# Mutations in a nanobody against a DUF2087 domain-containing protein

The target is the DUF2087 domain-containing protein from Lachnotalea glycerini.

Target sequence: MIQNYLDKDNKIFILPKKKNKRMQVYEYLIDKFEQDRIYTEKEVNIIINDNHSFNDLCLIRRELVDYKLFSRLDNGTCYKRT

Starting nanobody, numbered sequentially along the chain: QVQLQESGGGLVQAGGSLRLSCAASGTVSSIYIMGWYRQAPGKERELVAGINTRDSLLYADSVKSRFTISRDNAKNTVYLQMNSLKPEDTAVYYCAAFKGPRLEPDYWGQGTQVTVSS

Co-folded model of the target and the binder:
Amino acid sequence: MIQNYLDKDNKIFILPKKKNKRMQVYEYLIDKFEQDRIYTEKEVNIIINDNHSFNDLCLIRRELVDYKLFSRLDNGTCYKRT
Amino acid sequence: QVQLQESGGGLVQAGGSLRLSCAASGTVSSIYIMGWYRQAPGKERELVAGINTRDSLLYADSVKSRFTISRDNAKNTVYLQMNSLKPEDTAVYYCAAFKGPRLEPDYWGQGTQVTVSS
């Protein structure tokens, strides 16, 4: 259960050490984004910032792409759910 | 390098309270999360509570509503207020510090014994 990694406001407090658990946490986060919608980086940042509490936006955004939950579109300024 | 020094442990009767302190020194600007772990005899070390640089809090289910973690940034000190103590809270309590957002402590204190008598 990923609830062990969320604070009382259901924001990600800490990332699991194990990759399979960390993937589950990121799947929880990607569900905050609409399927088939294109997001600007600023829009992505707002949603990530609203859903985590350790202030490492760039790490989370990079890992969402690396784990293939987001795709970066032309010029790298836009994102969509994979 | 970060050094962590716990204090405030001791012997207390069931139902009583203790307040633990953990003073951090050294390169404290590198700390993402400070937290408390405990290890009872014959058991694995378990996370009890954590606080991050934005004052968000995490608690183990076994201590929710009884324990409160807090921070005094001027003193680089984290506190664990432990109320309504039970014999099963008896353990060595360790302060821990994390340099990153993964559940993987980078620094440990020496530990302080908490003993709760029935």

All structures and effects described here are computed predictions, and no binding has been measured.

## Histidine in place of Tyr32

If histidine replaces binder Tyr32, the target is predicted to find the nanobody an essentially unchanged partner. Either ring at this CDR1 position rests against target Phe54, which suggests that the smaller one suffices. The starting design remains the template, the best design so far and the basis of the next mutant.

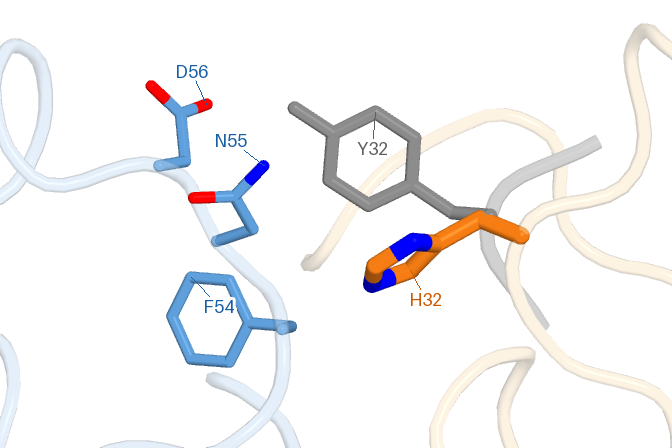
Histidine in place of Tyr32, with the old side chain in gray, the new one in orange and target Phe54, Asn55 and Asp56 in blue. In every panel, a dashed line is a polar contact in that particular model; a bond that most other predictions lack is treated as absent in the text.

## Methionine in place of Arg102 and tyrosine in place of Leu103

Together, these CDR3 mutations appear to impair predicted binding. In the template, Arg102 forms a salt bridge with target Glu63 but lies against the like-charged target Arg22. Binder Leu103 touches target Ile14 and shares a backbone hydrogen bond with target Leu15. The mutant cannot be placed reliably on the target, and neither mutation can be blamed individually.

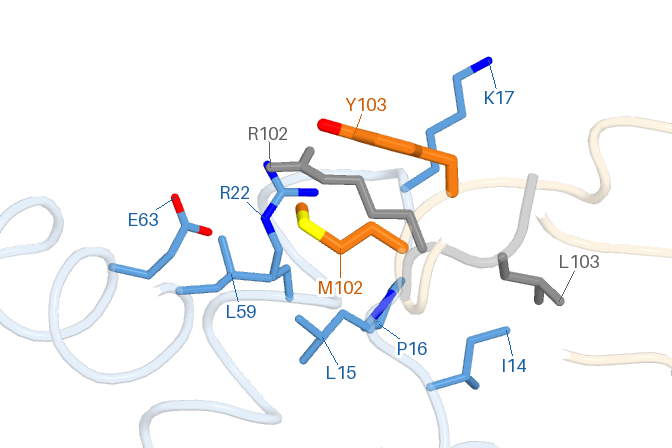
Methionine in place of Arg102 and tyrosine in place of Leu103, with target Ile14, Leu15, Arg22 and Glu63.

## Valine in place of Leu57

Once valine replaces Leu57 in CDR2, the modelled interaction is preserved much as in the template. Both side chains only graze target Asp7, Lys8 and Phe13, so there is probably little to lose by shortening this one. The template keeps leucine.

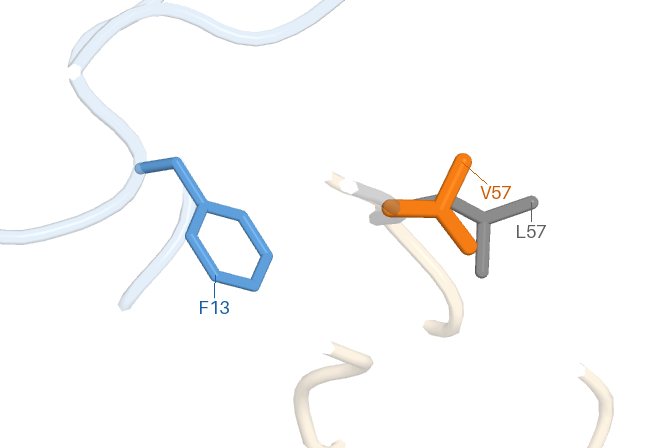
Valine in place of Leu57, with target Phe13.

## Proline in place of Leu57 and leucine in place of Pro101

This pair is predicted to be a strongly affinity-reducing change. Leu57 is peripheral, but Pro101 in CDR3 nestles among target Leu15, Phe54 and Leu59 and hydrogen-bonds to that Leu15, backbone to backbone. No dependable complex emerges for the mutant. Proline restricts the backbone, so either adding or removing one could distort a binding loop.

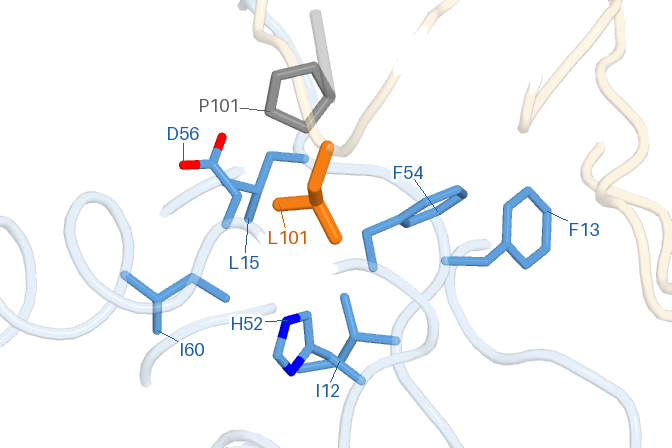
Leucine in place of Pro101, with target Phe13, Leu15 and Phe54.

## Tyrosine in place of Pro101

As a result of this single mutation, computed affinity decreases sharply. The mutant has no reliable binding arrangement, but the loss now belongs to position 101 alone. The compact proline probably fits the hydrophobic patch and positions the backbone for its bond to target Leu15 in a way that tyrosine cannot.

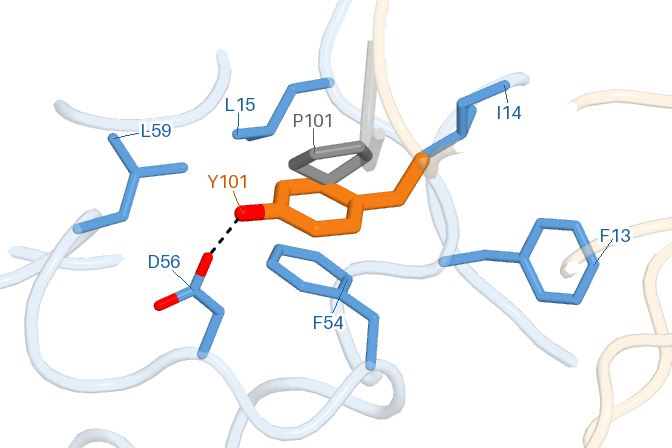
Tyrosine in place of Pro101, with target Leu15, Phe54 and Leu59.

## Asparagine in place of Leu58

With asparagine at this CDR2 position, the nanobody is expected to bind far worse. Leu58 lies against the ring of target Phe13, whereas the mutant's placement is uncertain. Asparagine is similar in size but polar, which suggests that the contact needs a hydrophobic side chain.

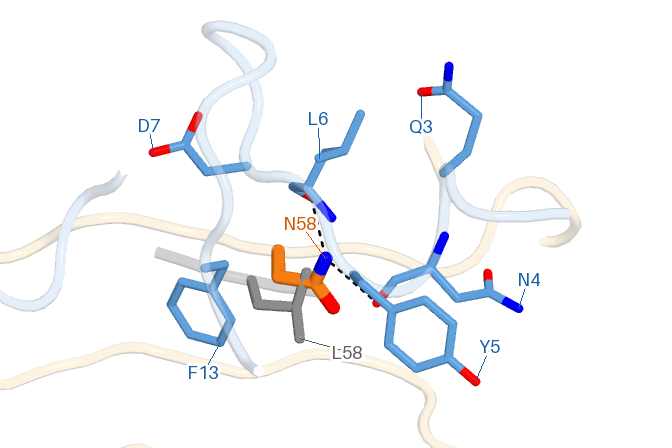
Asparagine in place of Leu58, with target Tyr5, Asp7 and Phe13.

## Leucine in place of Asn52 and threonine in place of Pro101

If both mutations are engineered into the binder, the target is predicted to find it a much looser partner. Asn52 in CDR2 touches target Phe13 and hydrogen-bonds to the backbone and side chain of target Ser53. A leucine side chain cannot make such bonds, and threonine lacks the rigid ring of Pro101. Either loss could matter, and there is no trustworthy mutant complex to inspect.

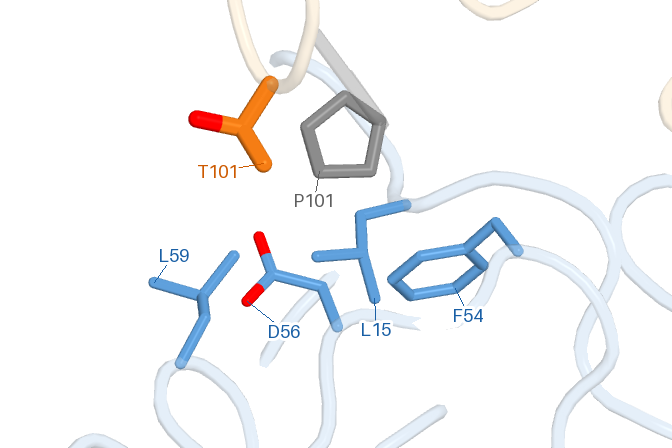
Threonine in place of Pro101, with the mutant laid onto the template's pose beside target Leu15, Phe54 and Leu59.

## Aspartate in place of Leu103

This mutation appears to have little effect on predicted binding. Like leucine, aspartate touches target Ile14 and keeps the backbone hydrogen bond with target Leu15. That bond requires no hydrophobic side chain, which may explain the tolerance. The template retains Leu103.

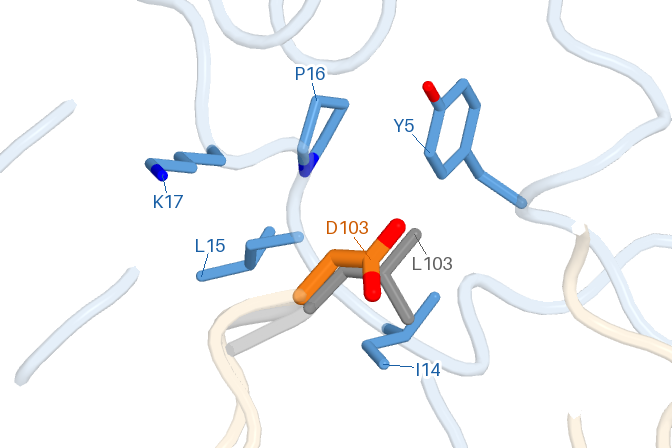
Aspartate in place of Leu103, with target Ile14, Leu15 and Lys17.

## Aspartate in place of Glu104

Once aspartate replaces Glu104 in CDR3, the modelled interaction is strengthened. Both acids lie against target Lys17 and form a salt bridge with it, so the contacts alone do not explain the gain. The shorter side chain may give up less freedom in making the same ion pair. This mutant becomes the template.

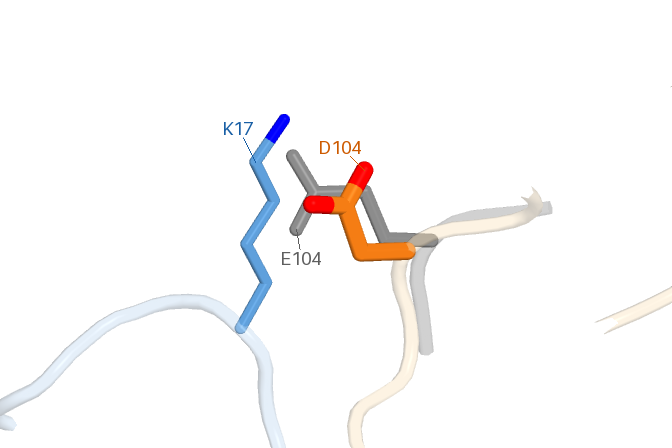
Aspartate in place of Glu104, with target Lys17.

## Lysine in place of Leu103

Lysine here is computed to be a severely affinity-reducing change. Leucine's contacts with target Ile14 and Leu15 give way to a complex too uncertain to interpret. Since aspartate is tolerated, the sign of the charge may matter: a cation could be unwelcome near target Lys17.

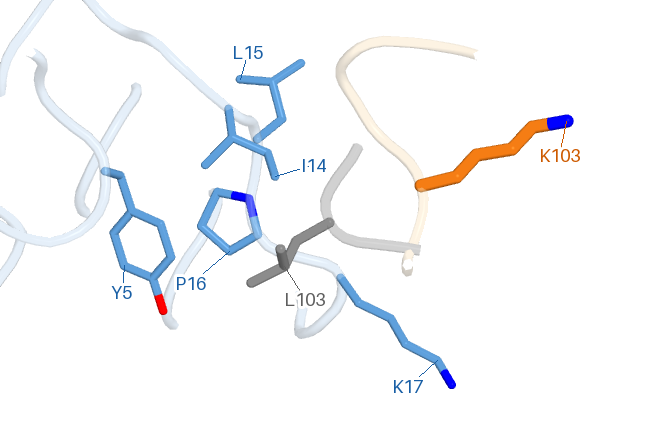
Lysine in place of Leu103, with target Ile14, Leu15 and Lys17.

## Leucine in place of Gly50 and arginine in place of Ser56

As a result of these CDR2 mutations, predicted affinity increases. Gly50 scarcely reaches target Phe13, whereas leucine packs against it. Arginine keeps the serine's contact with that ring, adds one with target Ser53 and forms salt bridges with target Asp7 and Asp9. Fuller hydrophobic packing and charge pairing could each contribute, and their shares cannot be separated. Both mutations enter the template.

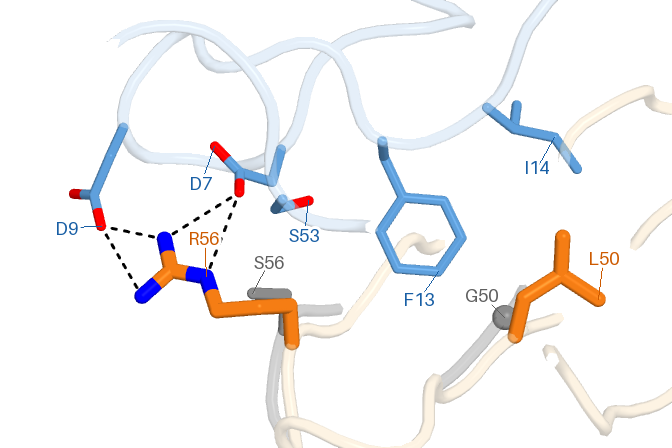
Leucine in place of Gly50 and arginine in place of Ser56, with target Asp7, Asp9, Phe13 and Ser53.

## Phenylalanine in place of Arg102

With phenylalanine at this CDR3 position, the nanobody is expected to bind better. The salt bridge to target Glu63 disappears, but so does the positive charge beside target Arg22, and the new ring lies against target Leu15 and Arg22. Relief of repulsion and aromatic packing plausibly outweigh the lost ion pair. Phe102 is carried forward.

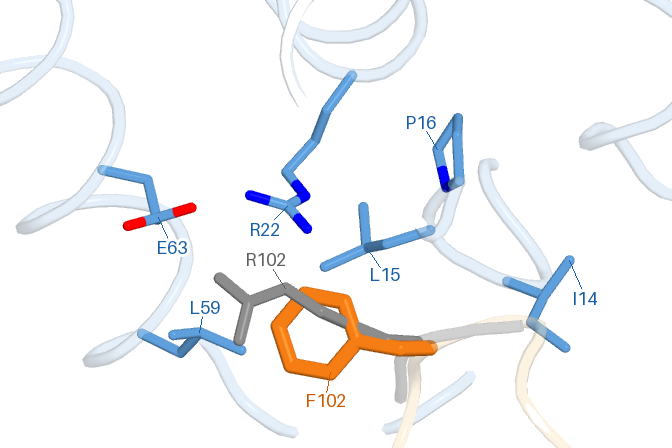
Phenylalanine in place of Arg102, with target Leu15, Arg22 and Glu63.

## Isoleucine in place of both Leu57 and Leu103

If both leucines become isoleucine, the binder is predicted to be a far looser partner. Position 57 still only brushes target Asp7 and Phe13. Ile103 keeps the template's contacts with target Tyr5 and Ile14 and the backbone bond to target Leu15, and also reaches target Pro16. Binder Pro101 even regains packing against target Leu15. These contacts do not account for the loss.

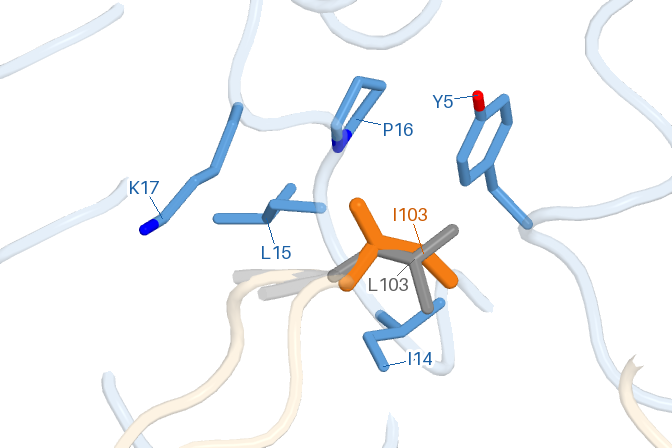
Isoleucine in place of Leu103, with target Tyr5, Ile14, Leu15 and Pro16.

## Arginine in place of Ile33

This CDR1 mutation appears to impair modelled binding greatly. Ile33 sits against target Phe13 and Ile14, and the mutant yields no credible bound structure. A long, charged side chain is probably a poor match for this nonpolar surface.

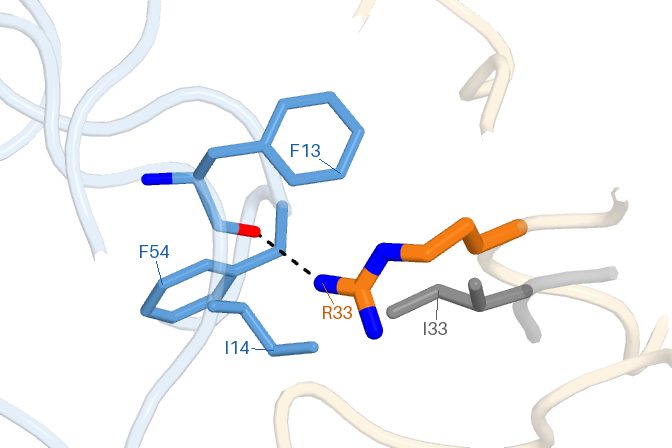
Arginine in place of Ile33, with target Phe13, Ile14 and Phe54.

## Isoleucine in place of Leu57

When this mutation is made alone, the predicted interaction is preserved, and the template stands. The residue stays at the fringe, skimming target Asp7 and Phe13 and now Lys8. This implicates Ile103, alone or in combination with Ile57, in the double isoleucine mutant's loss.

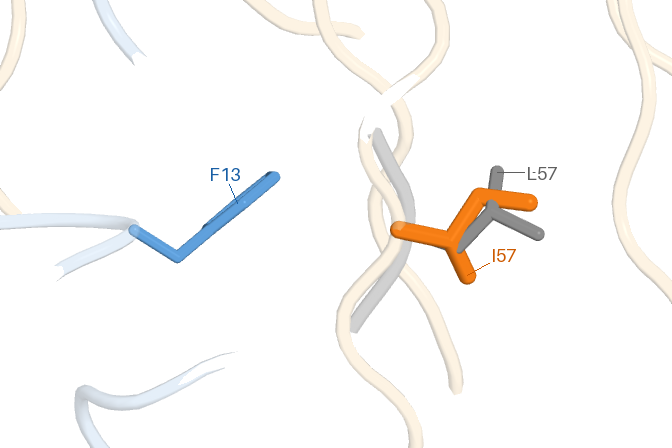
Isoleucine in place of Leu57, with target Phe13.

## Isoleucine in place of Leu58

This exchange is computed to be roughly affinity-neutral and is not adopted. Isoleucine maintains the packing against target Phe13 and also touches target Asp7. Set beside the asparagine mutant, it suggests that hydrophobic character matters more here than exact branching.

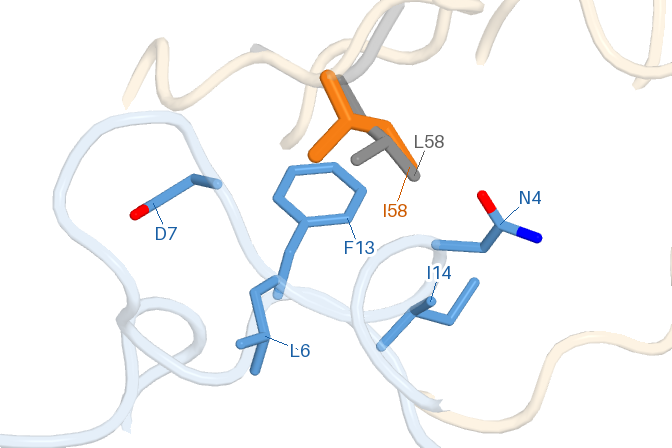
Isoleucine in place of Leu58, with target Asp7 and Phe13.

## Tyrosine in place of Phe102

With this added hydroxyl, predicted affinity holds. Either ring rests on target Leu15 and Arg22. Elsewhere, binder Tyr32 gains a hydrogen bond to target Asp56 and binder Pro101 gains packing against target Leu15, without a clear benefit. The template keeps phenylalanine.

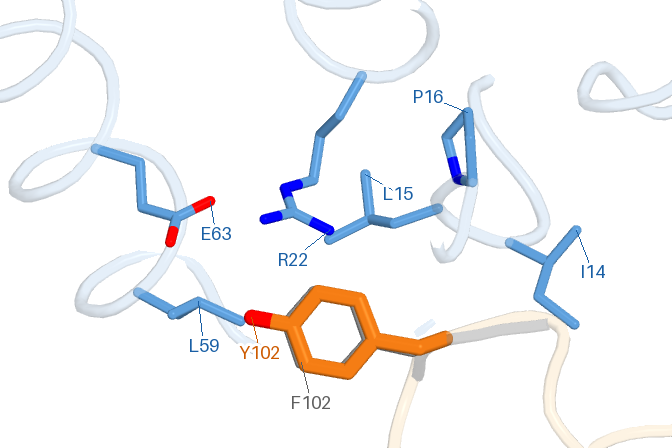
Tyrosine in place of Phe102, with target Leu15, Arg22 and Glu63.

## Serine in place of Arg56 and methionine in place of Leu58

This mutant is expected to bind worse than the template. Serine still touches target Phe13 and hydrogen-bonds to target Asp7 and Ser53, but the salt bridges to target Asp7 and Asp9 are gone. Methionine keeps the contact with target Phe13 and extends to target Tyr5. Lost charge pairing is a plausible cause, although methionine may also contribute.

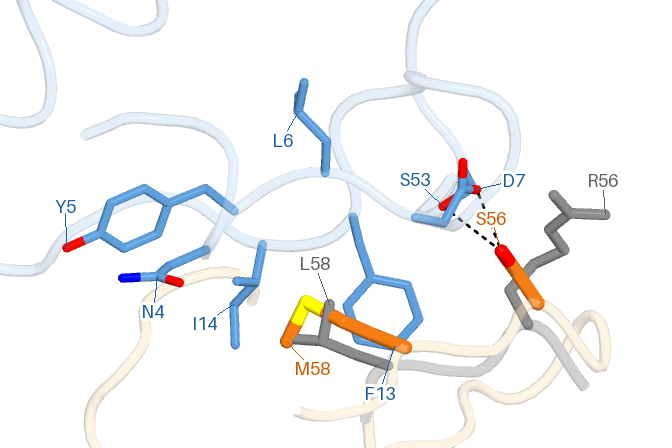
Serine in place of Arg56 and methionine in place of Leu58, with target Tyr5, Asp7, Phe13 and Ser53.

## The final design

The best design carries leucine in place of Gly50, arginine in place of Ser56, phenylalanine in place of Arg102 and aspartate in place of Glu104. It is predicted to bind far better than the starting nanobody, with moderate confidence in the modelled interface.

Final sequence: QVQLQESGGGLVQAGGSLRLSCAASGTVSSIYIMGWYRQAPGKERELVALINTRDRLLYADSVKSRFTISRDNAKNTVYLQMNSLKPEDTAVYYCAAFKGPFLDPDYWGQGTQVTVSS

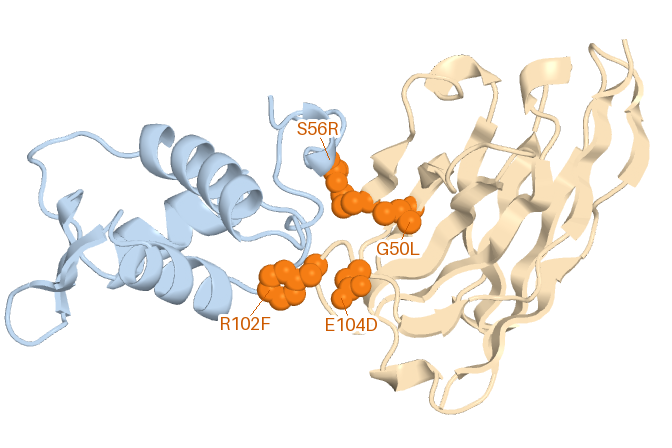
The whole final complex, with the target in pale blue, the binder in pale orange and the side chains that differ from the start as orange spheres.

## What the target wants from a binder

The predictions favor hydrophobic cover for target Phe13 and Ile14, supplied by binder Ile33, Leu50, Leu58 and Phe98, with isoleucine an acceptable alternative at 58. Beside this patch, binder Asn52 hydrogen-bonds to the backbone of target Ser53, and binder Arg56 pairs with target Asp7 and Asp9, although its benefit is seen only jointly with Leu50.

In CDR3, they favor proline at 101 and backbone hydrogen bonds from positions 101 and 103 to target Leu15. Position 102 does best with an uncharged aromatic ring against target Leu15 and Arg22, and position 104 with aspartate facing target Lys17. Conservative mutations at binder positions 32 and 57 make little difference.

The changes to avoid in the binder, on these predictions, are replacing Pro101, putting arginine at 33 or asparagine at 58, and introducing lysine or probably isoleucine at 103. Position 103 accepts aspartate in the starting design, so resemblance to leucine is a poor guide to what it tolerates.